Designing a nanobody against TusB

The surface this nanobody covers on the archaeal sulfurtransferase TusB is made of strands, their adjoining loops and a stretch of helix, with acidic side chains mixed among hydrophobic ones. All structures and outcomes here are computed by modelling and scoring the interface, and none has been confirmed by experiment.

Target sequence: MPKSAFIILKSPQELDPTHTMKRFADSKDASAILLEDGVYQALVDGPSRKLKESAHEVLVSKEDLEARGFGPSDLKAGSAVEYADIVDCIMERTERTITV

Starting nanobody: QVQLQESGGGLVQAGGSLRLSCAASGRTSSLRTMGWFRQAPGKEREFVAAVRLRSGSTYYADSVKGRFTISRDNAKNTVFLQMNSLKPEDTAVYYCAGMDYLNPPDTEEEYDYWGKGTQVTVSS

The two are predicted to dock like this:
């Protein structure tokens, strides 16, 4: 299965992105990228556990996290990263990008 | 296959400074994060500092924040730990570690590559 980056823009109240992620990639081939309201997926226990099971790497926009009043210590999954790390994931480490 | 080699450890008086180096060799193009952990006698290994090799973002344990600085020289595949204002409690074996991903930098289980360690001893 091709290494895939999944861009997640919606909160856990809006969708469970792991259904689509599992359909298109094994967890060892999946990187989750949380942007905008997608950062909330990594702030809540249930959604965070599902993400960790569905992706080997969870990248959370530091900018979007801080804009919503949270910091890296609030994350229950993944790590807070800069734009350059997100670009590296999309352009250098994965073969396709899927917006969920 | 990535090999990590630490250098720069030694004996220093409290209040002094040391600079540790970690040189990476092998398939280094896949490395994304390098960091430092330390283990004092009889204690568990603990996170010290890390740097993301592409963005330059840095992370520090609270116990070293403001005293230690991590930096990188990507051209030489080398990461440095500048340790200032050293205290006897900083005495430990310091390990360089690396991973191919951007998983949490303070979680030792996320690191795939480890150096053999270098002793730092801070005398009073």
């Amino acid at each position: 299965m091709p290494k895939s980056a999944f861009i997640i823009l919606k909160s856990p109240q809006e969708l469970d992105p792991t259904h689509t992620m599992k359909r298109f990639a094994d967890s060892k081939d999946a990187s989750a990228i949380l942007l905008e309201d997608g950062v909330y997926q990594a702030l809540v226990d249930g959604p965070s556990r599902k993400l960790k099971e569905s992706a080997h790497e969870v990248l959370v926009s530091k900018e979007d996290l801080e804009a919503r009043g949270f910091g890296p210590s609030d994350l229950k999954a993944g790590s807070a990263v800069e734009y350059a790390d997100i670009v590296d994931c999309i352009m250098e480490r994965t073969e396709r990008t899927i917006t969920v | 296959q990535v090999q990590l080699q630490e250098s720069g450890g030694g004996l220093v008086q409290a209040g002094g400074s040391l600079r540790l180096s970690c040189a990476a060799s092998g398939r280094t193009s896949s490395l994304r994060t390098m960091g430092w952990f330390r283990q004092a006698p009889g204690k568990e290994r603990e996170f010290v500092a890390a740097v993301r090799l592409r963005s330059g973002s840095t992370y520090y344990a609270d116990s070293v924040k403001g005293r230690f600085t991590i930096s990188r020289d990507n051209a030489k595949n080398t990461v440095f730990l500048q340790m200032n204002s050293l205290k006897p409690e900083d005495t430990a074996v310091y390990y360089c570690a690396g991973m191919d991903y951007l998983n949490p930098p303070d979680t030792e289980e996320e690191y795939d590559y480890w150096g053999k360690g270098t002793q730092v001893t801070v005398s009073s």

Residues are numbered sequentially along each chain, without an antibody numbering scheme. Every change is to the binder, and each variant is built on and compared with the running best, initially the starting nanobody.

Problem: R32, in the binder's CDR1, lies against target D88 and R93. It forms a salt bridge with the first but brings like charge near the second. What does R32F do?

Solution: The variant is a far poorer predicted binder, and its position on the target becomes uncertain. Phenylalanine removes the repulsion but also the salt bridge, which probably matters more.

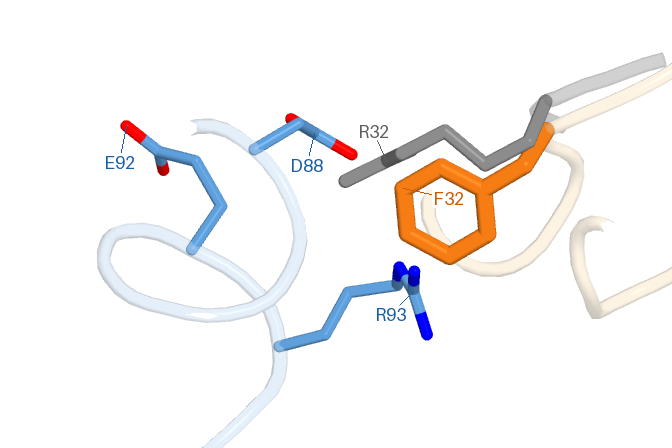
R32F near target D88, E92 and R93, with the old side chain gray, the new one orange and target residues blue. In every panel, a dashed line is a polar contact in that particular model; a bond that most other predictions lack is treated as absent in the text.

Problem: R32N puts a small polar amide in place of the same arginine, beside target D88 and R93. How does it fare?

Solution: It is far inferior by the score, with no reliable binding geometry. Asparagine can donate hydrogen bonds, but it probably lacks the reach and charge needed here.

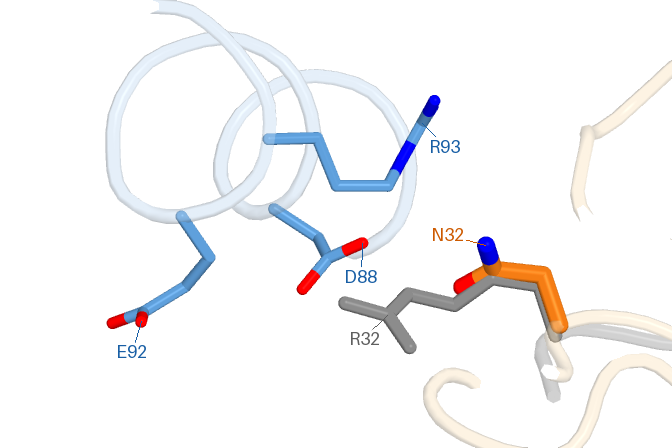
R32N with target D88, E92 and R93.

Problem: Binder S57, in CDR2, only brushes target E82 and D85. What follows from S57N?

Solution: This is a poorer predicted binder, and the model cannot place it with confidence. The serine's faint contacts do not explain the loss.

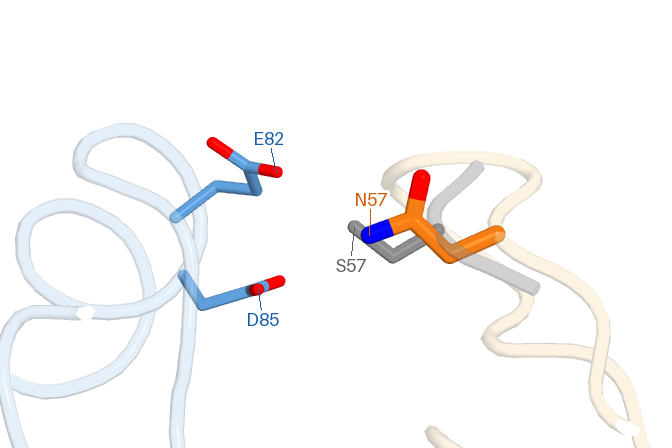
S57N with target E82 and D85.

Problem: Binder S55, in CDR2, hydrogen bonds to target D85. What happens with S55K, which offers that acid a positive charge?

Solution: The variant is far inferior by the score and has no dependable placement. A long lysine may not fit where a compact hydroxyl does, however suitable its charge looks.

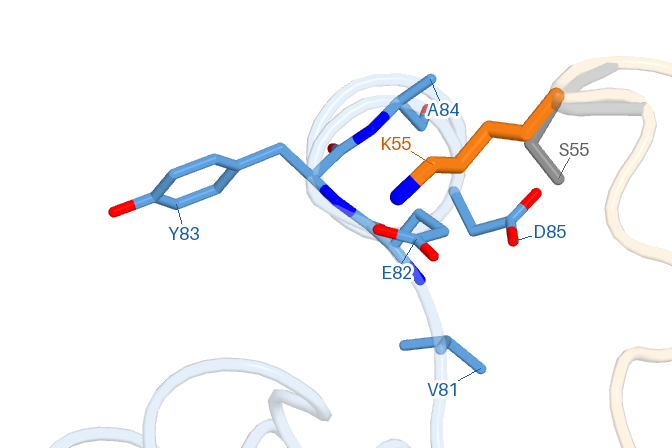
S55K, laid onto the earlier design's pose, with target V81, E82, Y83, A84 and D85.

Problem: Binder P104, in CDR3, grazes target G78 and S79. What is the effect of P104S?

Solution: The score is about level, so the proline stays. Serine adds a hydrogen bond to the backbone of target G78, but that gain may be offset by lost contact with water or a more flexible loop.

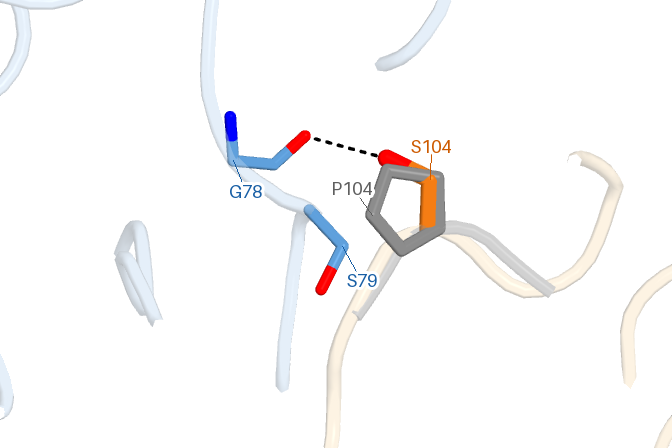
P104S with target G78 and S79.

Problem: Binder R54, in CDR2, forms a salt bridge with target D88, while Y101, in CDR3, rests against target H56 and E57. How do R54N and Y101K do together?

Solution: The pair gives a poorer predicted binder. N54 hydrogen bonds to target D88, K101 keeps only the contact with target H56, and binder L102 loses its backbone hydrogen bond to target E57. The thinner contacts may be responsible, but neither change can be blamed individually.

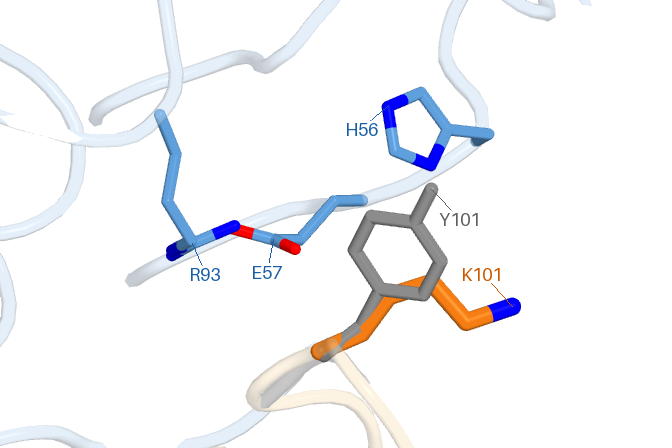
Y101K with target H56, E57 and R93.

Problem: Binder L102, in CDR3, nestles against target L59, V81 and D85, while its backbone hydrogen bonds to target E57 and S79. What does L102D do?

Solution: By the score it is far inferior, and the complex is no longer confidently modelled. Aspartate would put a charge against two hydrophobic residues and near an acid, probably a costly combination.

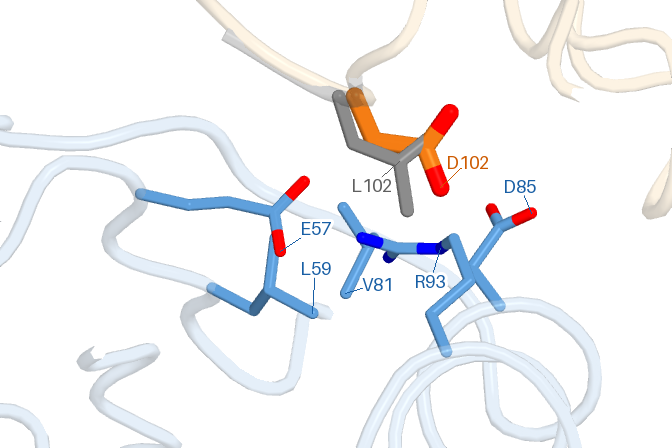
L102D, laid onto the earlier design's pose, with target E57, L59, V81, D85 and R93.

Problem: L102R brings a positive charge to the leucine's place among target L59, V81 and D85. How does that compare?

Solution: It too is a far poorer predicted binder, without a trustworthy pose. Since both charges fare badly, the site likely needs a nonpolar side chain of about leucine's size.

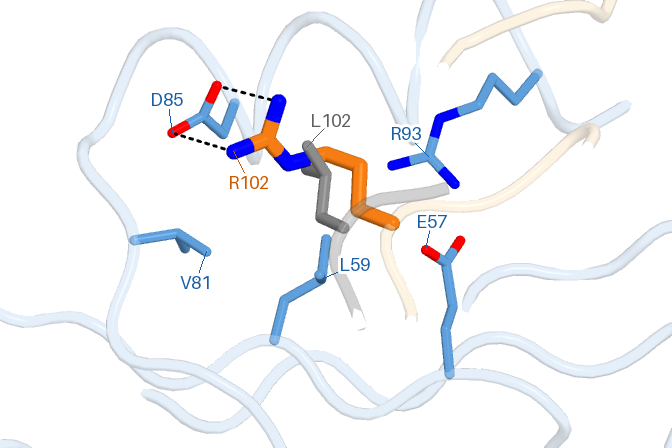
L102R with target E57, L59, V81, D85 and R93.

Problem: Y101N replaces the binder's aromatic ring lying on target H56 and E57. What is the result?

Solution: The variant is about equal by the score and is not kept. N101 only skims target H56, E57 and R93, while binder N103 gains contact with target E57. The ring seems dispensable, perhaps because its neighbour compensates.

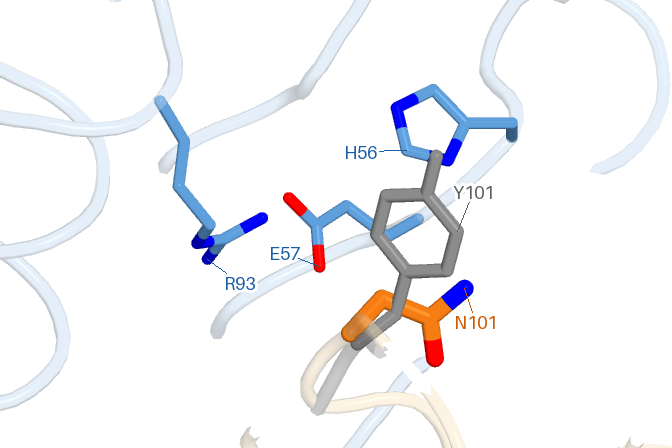
Y101N with target H56, E57 and R93.

Problem: Binder R52, in CDR2, hydrogen bonds to target S79, and S57 lightly meets target E82 and D85. What comes of combining R52H and S57N?

Solution: The combination is inferior by the score. H52 hydrogen bonds to target D85 instead of S79, and N57 settles against target E82. S57N also lost ground alone, so the effect of the histidine remains unclear.

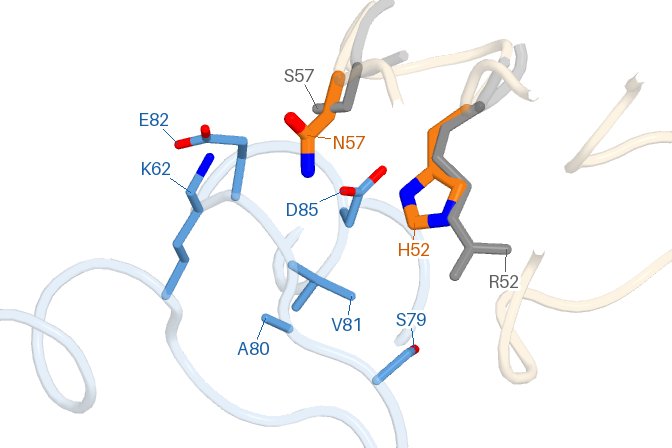
R52H and S57N with target K62, S79, A80, V81, E82 and D85.

Problem: R52Y exchanges the binder arginine that hydrogen bonds to target S79 for an aromatic residue. How does it do?

Solution: It is a better predicted binder and becomes the running best. Y52 keeps a hydrogen bond to target S79. Its ring probably suits the neighbouring target V81 better than a charged group does.

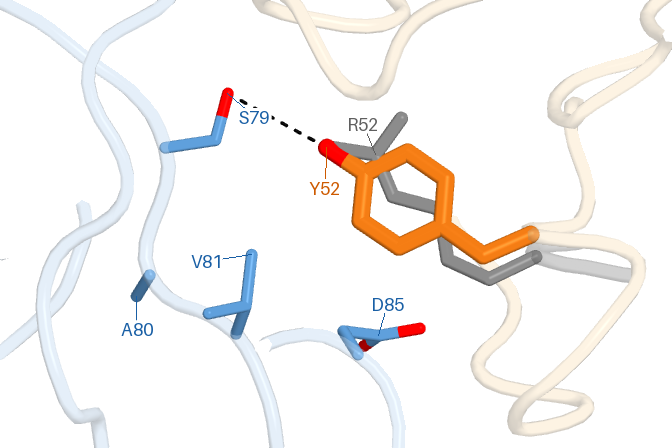
R52Y with target S79, A80, V81 and D85.

Problem: Binder Y52 now supplies the hydrogen bond to target S79. What happens with Y52I?

Solution: The result is a far poorer predicted binder whose placement is uncertain. Hydrophobicity alone seems insufficient, as the short, branched isoleucine has neither tyrosine's reach nor its hydroxyl.

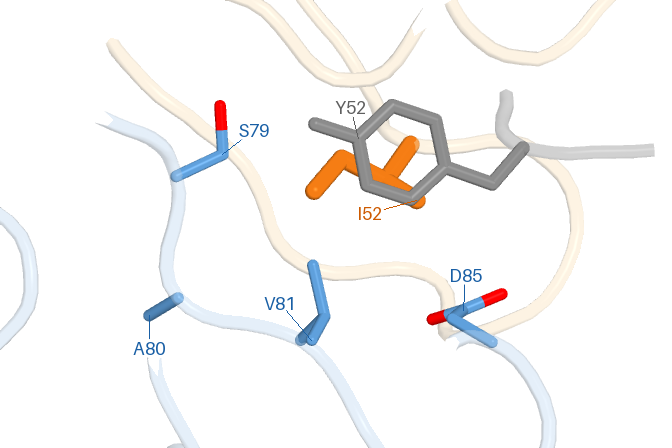
Y52I with target S79, A80, V81 and D85.

Problem: Binder R32 still pairs with target D88 beside target R93. What does R32H do there?

Solution: The variant is far inferior by the score, and the model finds no convincing arrangement. Histidine is shorter and mostly uncharged at neutral pH, so it probably cannot sustain the salt bridge.

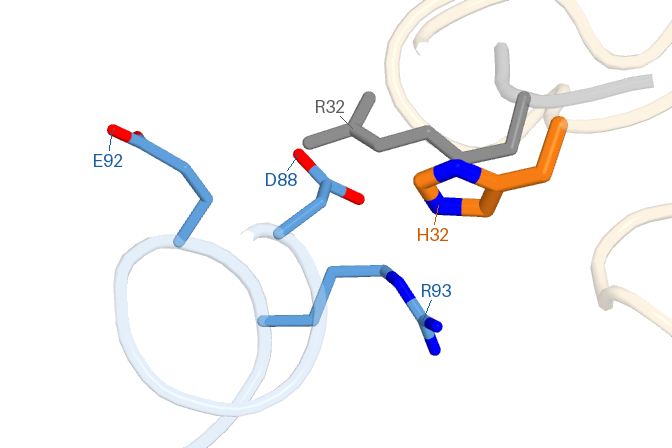
R32H with target D88, E92 and R93.

Problem: Binder Y59, in CDR2, hydrogen bonds to the backbone of target A80. What is the effect of Y59L?

Solution: Predicted binding is essentially unchanged, and the tyrosine stays. The leucine makes no lasting contact with the target, suggesting that the hydrogen bond contributes little.

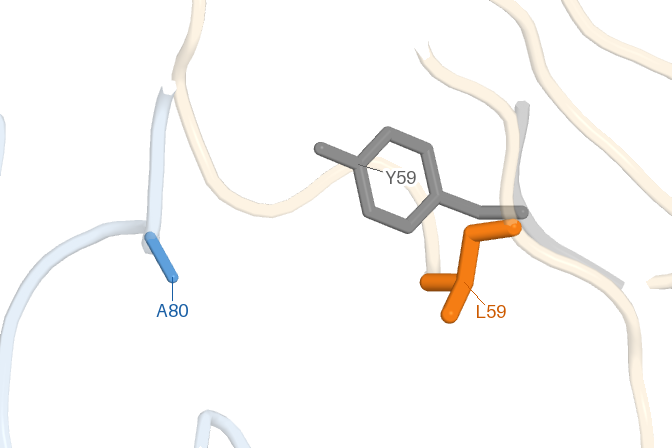
Y59L with target A80.

Problem: Binder R54 lies against target D88 and forms a salt bridge with it. How does R54I fare?

Solution: This is a far better predicted binder, and it becomes the running best. I54 sits against target A84 and D88, while binder S55 gains contact with target E82 and a backbone hydrogen bond to target D85. A compact hydrophobic side chain probably lets CDR2 fit more snugly on the helix. Binder R32 already pairs with target D88, so a second salt bridge may have added little.

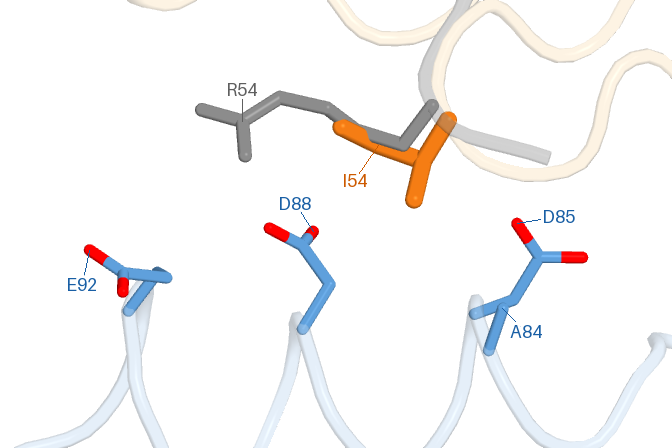
R54I with target A84, D85, D88 and E92.

Problem: Binder Y59 hydrogen bonds to the backbone of target A80. N103, in CDR3, hydrogen bonds to the backbone of target H56 and, through its own backbone, to target S79. What do Y59T and N103P do together?

Solution: The variant is superior by the score, and both changes enter the running best. T59 has no persistent target contact, P103 keeps only the backbone bond to target S79, and binder L102 loses its backbone bond to target E57. These losses do not explain the gain. Proline may stiffen CDR3 in a useful shape, but neither change was tried alone.

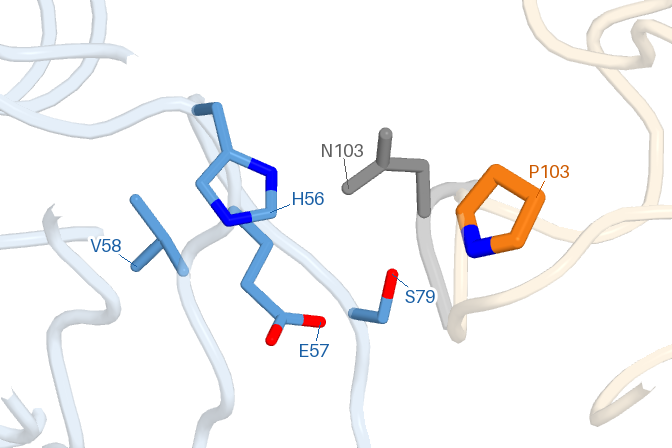
N103P with target H56, E57, V58 and S79.

Problem: Binder S29, in CDR1, has no regular contact with the target, while R32 meets target D88 and R93. What follows from S29I with R32Y?

Solution: Together they make a far poorer predicted binder that cannot be placed reliably. Losing the arginine is the likely cause, given its other replacements, though S29I may contribute.

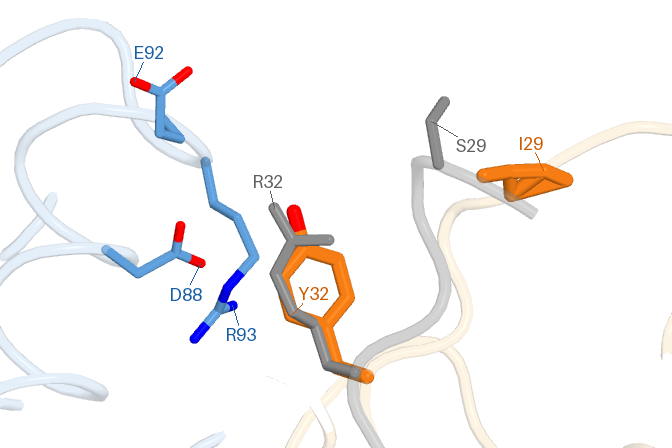
R32Y and S29I with target D88, E92 and R93.

The best design overall carries R52Y, R54I, Y59T and N103P. It is a far better predicted binder than the starting nanobody, and its interface is modelled with confidence.

Final nanobody: QVQLQESGGGLVQAGGSLRLSCAASGRTSSLRTMGWFRQAPGKEREFVAAVYLISGSTTYADSVKGRFTISRDNAKNTVFLQMNSLKPEDTAVYYCAGMDYLPPPDTEEEYDYWGKGTQVTVSS

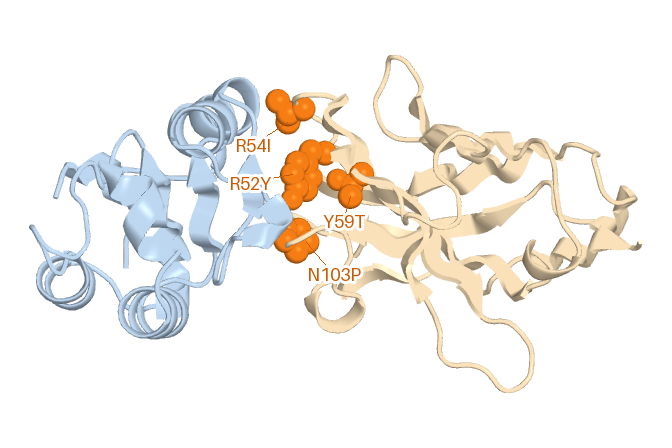
The final complex, with the target pale blue, the binder pale orange and the side chains that differ from the start as orange spheres.

On this target, the predictions favor a mostly hydrophobic fit held by a few polar contacts. They favor arginine at binder position 32 to pair with target D88, despite the nearby target R93, and leucine at binder position 102 against target L59 and V81. In the binder's CDR2 they favor isoleucine at 54 against target A84 and D88, a small serine at 55 bonding to target D85, and tyrosine at 52, which in the final model rests on target V81. The backbone of binder residues 102 and 103 bonds to target S79, and proline at 103 is favored in combination with threonine at 59. Binder positions 59, 101 and 104 appear more tolerant.

The predictions argue against replacing binder R32, putting a charge at 102, or using isoleucine at 52, lysine at 55 or asparagine at 57. Although this target surface carries several acids, positive charge on the binder is favored only where it fits.